Fitting a nanobody to the helices of FlgN

This site on the flagellar biosynthesis protein FlgN, from Thermodesulfobacteriota, poses a problem of mixed chemistry. Its helices display alanines, leucines and other nonpolar groups among lysines, glutamates and asparagines. A binder has to cover the oily surface while leaving the polar groups either a partner or access to water.

Structures and effects here are all computed, so each verdict comes from a model and none from an assay.

Target sequence: MVRKELIELKETLEKEKKALMKGAIEEILKWASYKARLANSLKDKNDFTKEEQEMLEEIFRINEKNKMIIQAGLNFVEEAYSFLTNIFCQQETYGKVPQQPPRVISKSA

Starting nanobody: QVQLQESGGGLVQPGGSLRLSCAASGFTIRTADMSWVRQAPGEGREWVSAIRAGSGTTYYADSVKGRFTIARDNVKNTLYLLMDSLKSDDTAVYYCARELIFEPGGITIKIWGQGTQVTVSS

In silico complex, binder last:
């Protein structure tokens, strides 16, 4: 028997994947938010059965695929924007005051 | 089937060293986010160290930074915690965990090993 939250998490990841494949940004944010709420409801559990751990592995595989689609989509958008910028913003500008580099406020230890 | 088997715990004097091992099966450790968590008697579980999937970036709790090293052996599919300069405060059961990290927010679901006892006493 697998708890309902795991079943819902798997379904949510499949809906996120469909939204990603269509580039439907508002649906992507909707399903990513629901994914986060479901994951949060499960984060403190330490009593997963072997059947549930197997479903978690399946869930994790889908989540990793979705992350790869997101990264590929972001890179494509970034590359397209950079290309368009190069075509349309070839004007030279003169005389800029140097800016101080941003301060790094926190970092992982 | 995902399984995590810790070993290498024992009794050691203050200032001593130990190496804990966590043999993983059912998944590839190189592509997993992994952590060590400890639990002292009568206390809650305390995060100790983590290593990120792929990149291998490591993180340490302030209480162990500079003394403990997390490492992985991708050939043996095994996670290690190298503990130097051990103190009595390090006495705990040490657990290996696989972390399933979800975005946004980095919300983490954990699969735990059974733990190995480390005792630091003179």
């Amino acid at each position: 028997m697998v708890r309902k939250e795991l079943i819902e998490l798997k379904e949510t990841l499949e809906k996120e994947k469909k939204a990603l494949m269509k580039g439907a940004i508002e649906e992507i944010l909707k399903w990513a938010s629901y994914k986060a709420r479901l994951a949060n409801s499960l984060k403190d559990k330490n009593d997963f059965t072997k059947e549930e751990q197997e479903m978690l592995e399946e869930i994790f595989r889908i989540n990793e695929k979705n992350k790869m689609i997101i990264q590929a989509g972001l890179n494509f958008v970034e590359e397209a924007y950079s290309f368009l910028t190069n075509i349309f913003c070839q004007q030279e500008t003169y005389g800029k005051v140097p800016q101080q580099p941003p301060r790094v406020i926190s970092k992982s230890a | 089937q995902v399984q995590l088997q810790e070993s290498g715990g024992g009794l050691v004097q203050p200032g001593g060293s130990l190496r804990l091992s966590c043999a993983a099966s059912g998944f590839t450790i190189r592509t997993a986010d992994m952590s060590w968590v400890r639990q002292a008697p009568g206390e809650g579980r305390e995060w100790v160290s983590a290593i990120r999937a792929g990149s291998g970036t490591t993180y340490y709790a302030d209480s162990v930074k500079g003394r403990f090293t997390i490492a992985r052996d991708n050939v043996k599919n095994t996670l290690y915690l190298l503990m130097d300069s051990l103190k009595s405060d390090d006495t705990a059961v040490y657990y290996c965990a696989r972390e399933l990290i979800f975005e946004p927010g980095g919300i983490t679901i954990k699969i735990w090993g059974q733990g190995t006892q480390v005792t630091v006493s003179s």

Numbering runs sequentially along each chain, without an antibody scheme. The nanobody initially meets the target mainly through CDR3, with help from framework residues V2 and W112. Each round makes one change to the working design, the best nanobody so far, and is judged against it.

Round 1. What does E103L do in CDR3?

Prediction: The effect is negative. Binder E103 hydrogen bonds to target K35 through its backbone, and the leucine variant cannot be placed reliably. Leucine has the same backbone, so the cost may lie in losing a negative charge near that lysine. E103 stays.

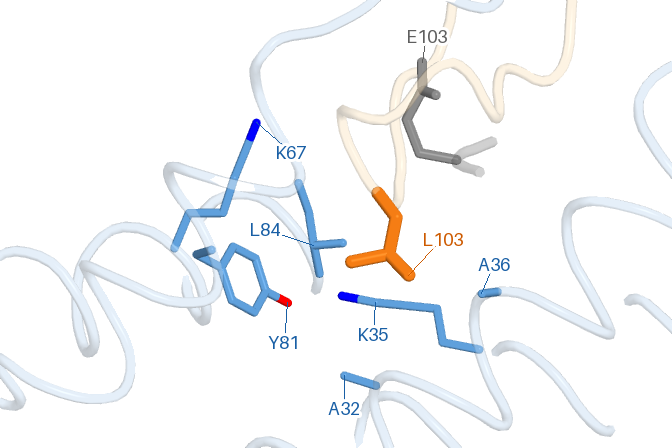
E103L near target A32, K35 and A36, with the old side chain gray, the new one orange and target residues blue. These views use one predicted model apiece and draw its polar contacts as dashes; the text goes by what most predictions agree on, which may be fewer bonds.

Round 2. How does the larger side chain of L100W fare in CDR3?

Prediction: The effect is neutral. Tryptophan rests on target L56 and F60, as leucine does. Binder W47, A50 and E99 gain contacts with target Y94, while binder V2 leaves target E57 and binder I107 leaves target K43. Gains and losses may cancel, and L100 is retained.

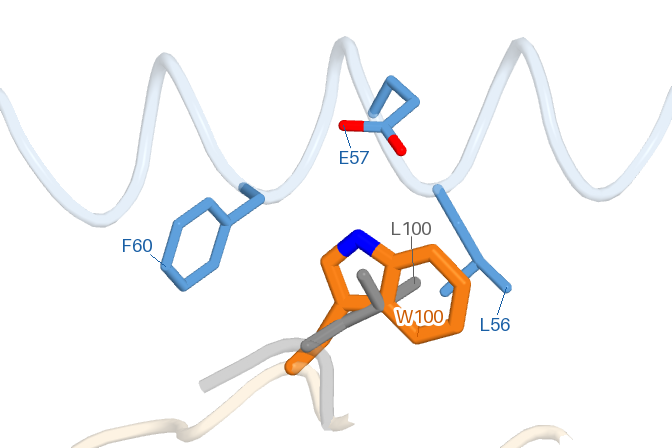
L100W beside target L56, E57 and F60.

Round 3. What follows from T108I, at the edge of the CDR3 interface?

Prediction: The effect is positive, and T108I joins the working design. Threonine only grazes target K43, and isoleucine brushes both K43 and Y94. A more nonpolar side chain may suit the spot, but such faint contacts do not explain the gain.

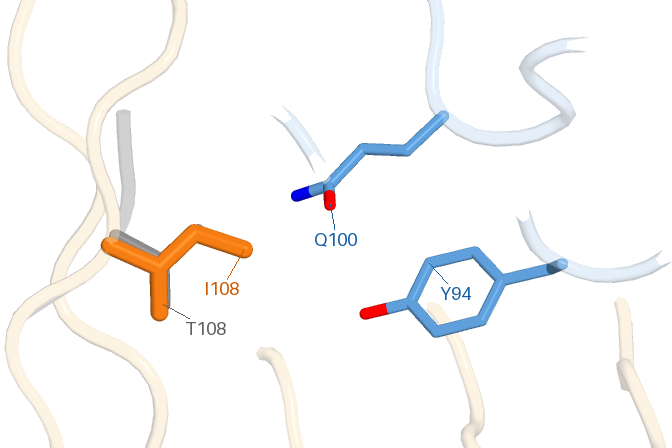
T108I with target Y94 and Q100.

Round 4. What happens when E99V removes a charge from CDR3?

Prediction: A strongly negative effect follows. In the working design, E99 hydrogen bonds to target Y94. A valine side chain cannot do so, and the variant has no dependable placement. The glutamate, which stays, may help hold the loop in position.

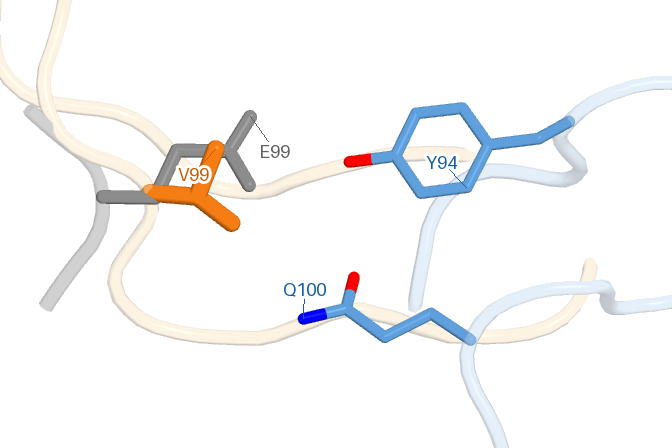
E99V with target Y94 and Q100.

Round 5. How does the site respond to I109F in CDR3?

Prediction: The effect is strongly negative. Binder I109 nestles among target A39, L42, F48 and L56, whereas phenylalanine leaves the complex uncertain. Both are hydrophobic, so the likely difficulty is fitting a broad, rigid ring into this space. I109 is kept.

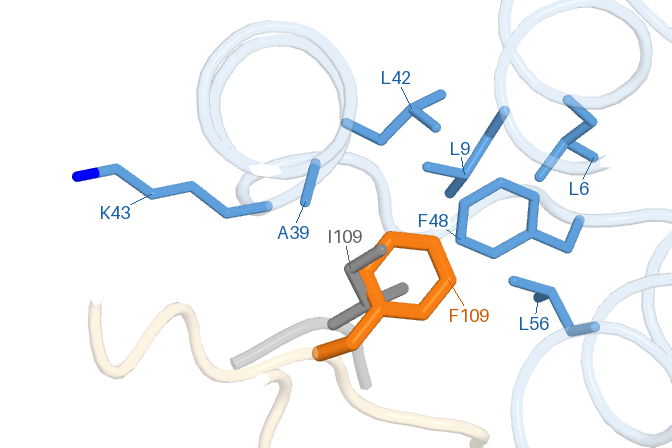
I109F among target A39, L42, F48 and L56.

Round 6. What does Y59H do in CDR2?

Prediction: It makes essentially no difference. Tyrosine skims target Q99, and histidine skims target G95. Neither ring is much engaged, which probably explains the tolerance. The working design keeps Y59.

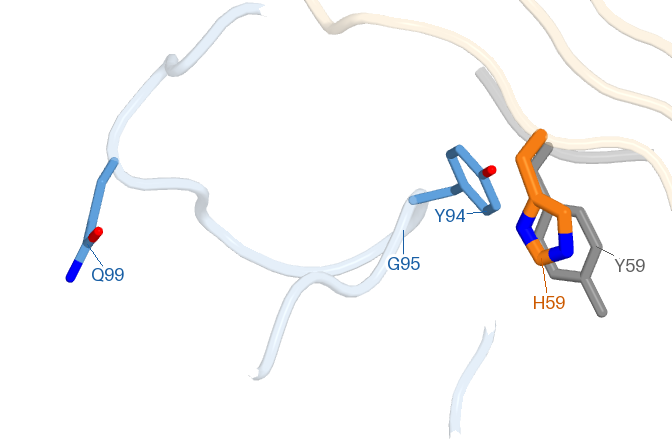
Y59H near target Y94, G95 and Q99.

Round 7. What comes of placing an amide in CDR3 with L100N?

Prediction: The effect is positive, so L100N is carried forward. Leucine lies against target L56 and F60. Asparagine keeps the F60 contact and hydrogen bonds to target N63 and E64. The nanobody shifts, bringing its R98 against target F60 and its F102 against target L9 and K35, while its I109 loses target L56. Pairing with polar neighbours plausibly gives asparagine its advantage over both leucine and tryptophan.

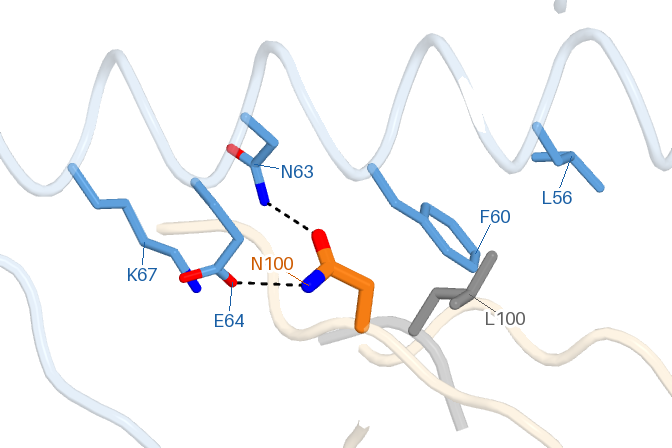
L100N with target L56, F60, N63 and E64.

Round 8. What about I101T at the next CDR3 position?

Prediction: This change has a positive effect and is adopted. Both residues use their backbone to hydrogen bond with target N63 and K67. Elsewhere, binder F27 now meets target E57, and binder I109 regains target L56. Threonine is branched like isoleucine but smaller and more polar, which may let the loop settle better.

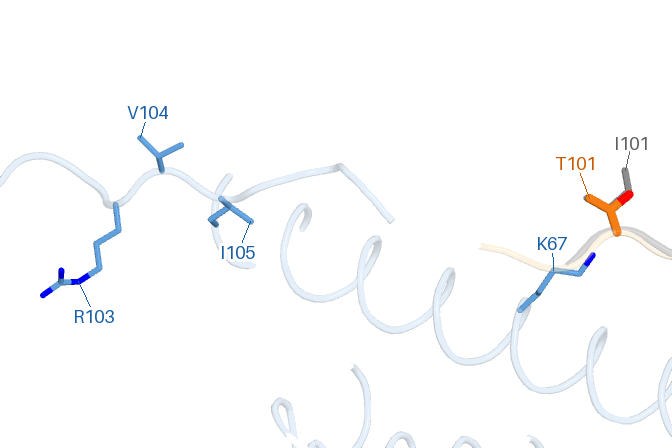
I101T near target K67, R103, V104 and I105.

Round 9. What results when F102W enlarges an aromatic ring in CDR3?

Prediction: The result is strongly negative. Binder F102 is surrounded by target L9, K35, A39, I59, F60 and N63. With tryptophan, no trustworthy arrangement emerges, suggesting that this space between helices cannot take the larger ring. F102 remains.

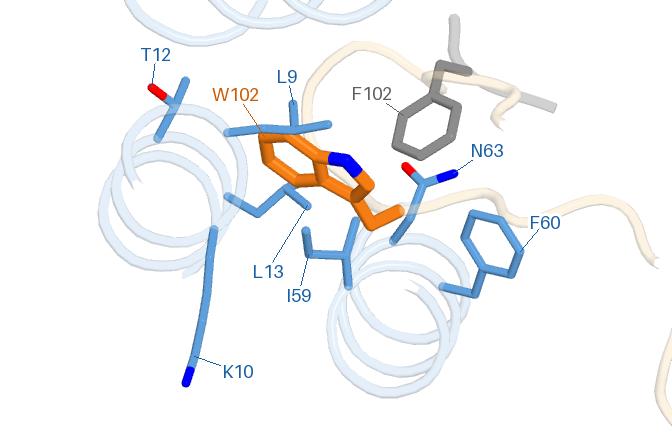
F102W among target L9, L13, I59, F60 and N63.

Round 10. How does P104F play out in the middle of CDR3?

Prediction: The effect is large and negative, so P104 stays. Proline covers target A32 and A36, but phenylalanine reaches only A32. Binder E103 trades its backbone hydrogen bond to target K35 for a salt bridge, and binder Q1 gains a backbone hydrogen bond to target E54. Meanwhile, binder V2 and F27 lose their packing against target E54 and E57, respectively. Proline's compact ring may shape the turn in a way these new polar contacts cannot replace.

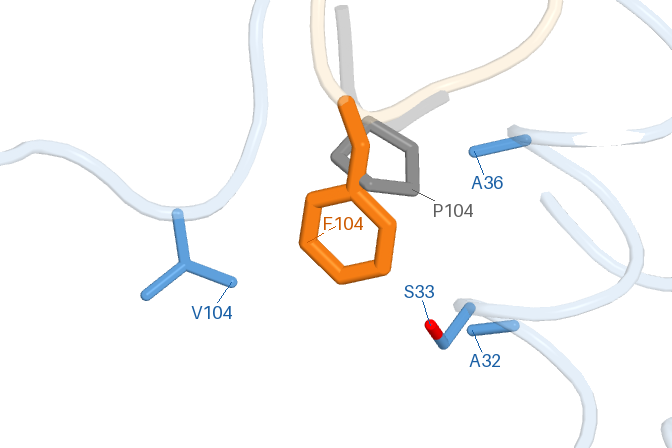
P104F beside target A32, S33 and A36.

Round 11. What happens when I107S shortens a CDR3 side chain?

Prediction: The effect is strongly negative. Isoleucine spans target A36, A39, N40 and K43, while serine retains only A39 and K43. The nanobody moves, and its F27 leaves target E57. Serine may be too small or too flexible to brace the loop, and I107 is kept.

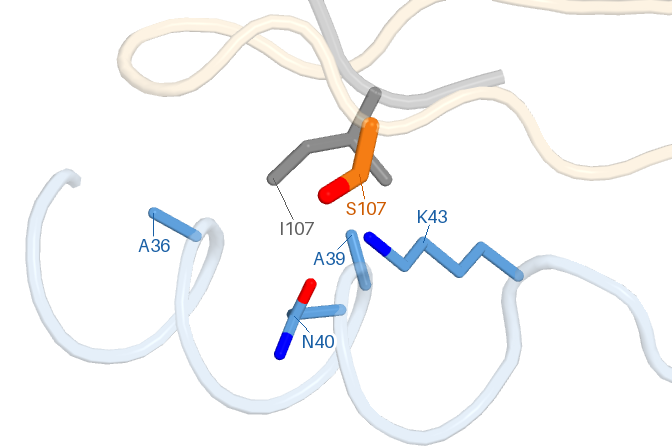
I107S against target A36, A39, N40 and K43.

Round 12. How does P104V compare with the proline in CDR3?

Prediction: Valine has a strongly negative effect. Proline's fit against target A32 and A36 gives way to a complex that cannot be modelled with confidence. Since both a modest and a bulky replacement fare badly, proline's backbone constraint probably matters beyond its size. P104 remains.

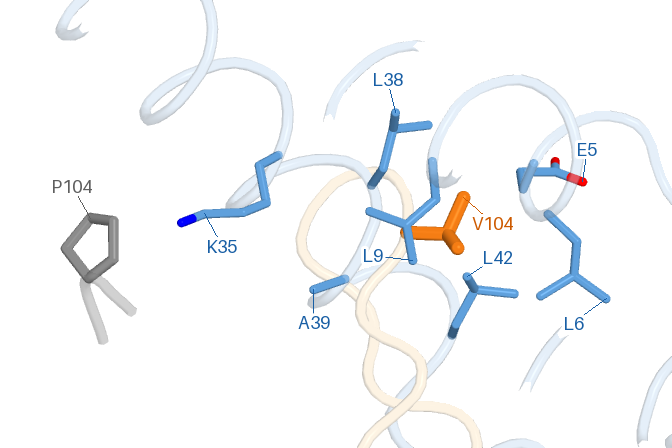
P104V with target L9, K35, L38 and A39.

Round 13. What does I107T do in CDR3?

Prediction: The effect is neutral, and I107 stays. Threonine holds target A39 and K43 but gives up A36 and N40. Serine touches the same residues, so those contacts cannot explain the difference between them. Threonine shares isoleucine's branching next to the backbone, which may preserve the loop's shape.

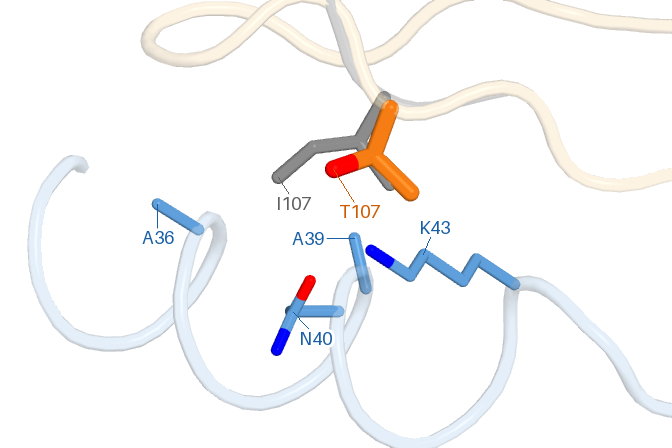
I107T against target A36, A39, N40 and K43.

Round 14. What follows when R98K exchanges one basic residue for another at the base of CDR3?

Prediction: A large negative effect follows. Arginine forms a salt bridge with target E57 and leans on target F60, whereas lysine loses the bridge and scarcely reaches F60. Binder V2 also lets go of target E54, and binder F27 of target E57. Arginine's reach and flat guanidinium group seem to supply what charge alone cannot, and R98 is retained.

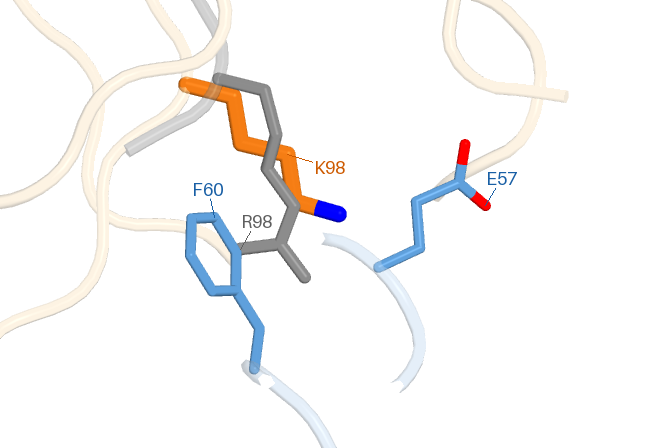
R98K beside target E57 and F60.

Round 15. How does F27L fare in CDR1?

Prediction: There is no appreciable effect. Leucine lies against target E57 as phenylalanine does, so this contact appears not to need an aromatic ring. The working design keeps F27.

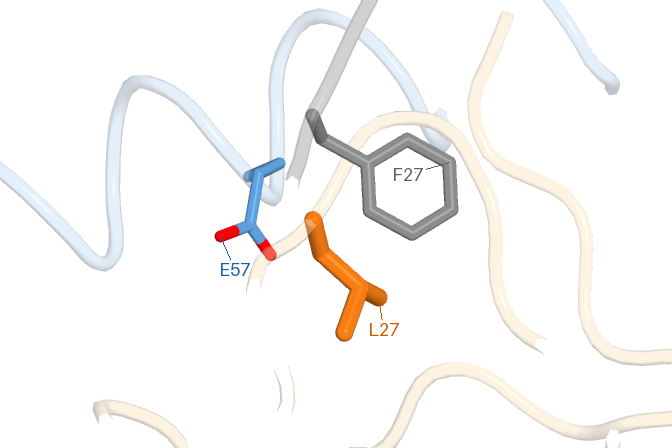
F27L next to target E57.

Round 16. What does the added bulk of T101W do in CDR3?

Prediction: Its effect is negative. Tryptophan preserves the backbone hydrogen bonds to target N63 and K67 and adds packing against target Y94, but binder I109 loses target L56. As with isoleucine here, a larger nonpolar side chain may seat the loop less well. T101 stays.

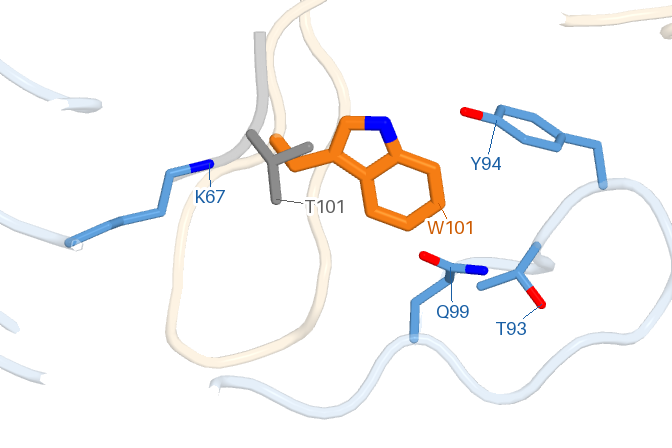
T101W near target K67, T93 and Y94.

Round 17. What comes of introducing an acid into CDR3 with I107E?

Prediction: The effect is negative. Glutamate keeps contact with target A39, N40 and K43 and forms a salt bridge with that lysine, but it loses A36. Binder P104 also leaves target A36, and binder F27 leaves target E57. The charge pair apparently does not repay the loss of isoleucine's branched shape, so I107 remains.

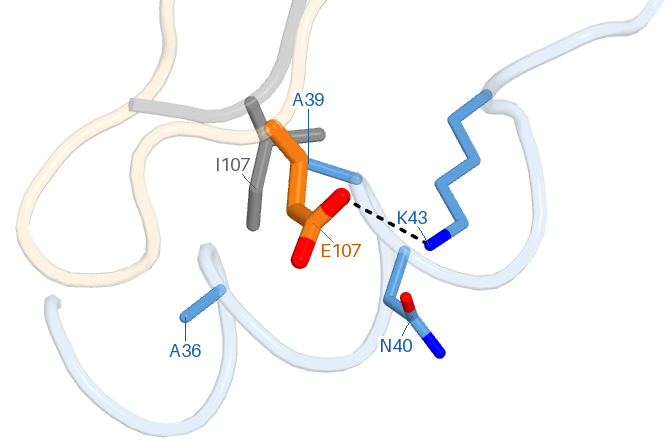
I107E against target A36, A39, N40 and K43.

The best design overall is L100N/I101T/T108I, and the combined predicted effect relative to the start is strongly positive.

Final nanobody: QVQLQESGGGLVQPGGSLRLSCAASGFTIRTADMSWVRQAPGEGREWVSAIRAGSGTTYYADSVKGRFTIARDNVKNTLYLLMDSLKSDDTAVYYCARENTFEPGGIIIKIWGQGTQVTVSS

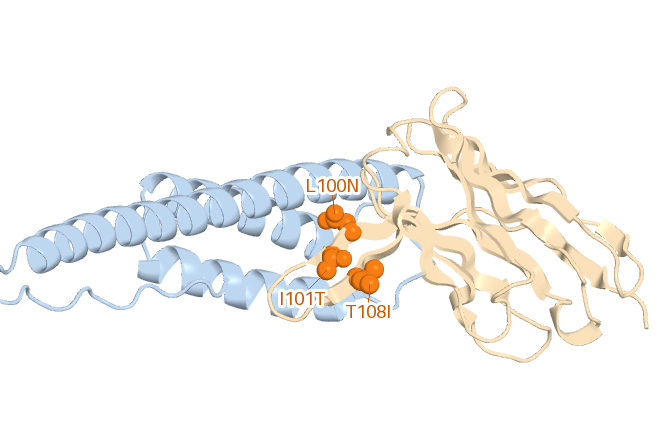
The final complex, with the target pale blue, the binder pale orange and the side chains that differ from the start as orange spheres.

The predictions favor a binder whose CDR3 fits closely against FlgN's helices. Binder F102 and I109 fill the nonpolar spaces, P104 covers target A32 and A36, and position 107 suits a side chain branched next to the backbone, either isoleucine or threonine.

Around that core, they favor binder R98 for target E57 and F60, asparagine at 100 for target N63 and E64, and a small threonine at 101, whose backbone meets target N63 and K67. Glutamates at binder 99 and 103 are preferred to the nonpolar replacements tried, and isoleucine is preferred at 108 for unclear reasons. Binder positions 27 and 59 show some latitude.

The changes to avoid are larger rings at binder 101, 102 or 109, loss of proline at 104, serine or glutamate at 107, and lysine at 98.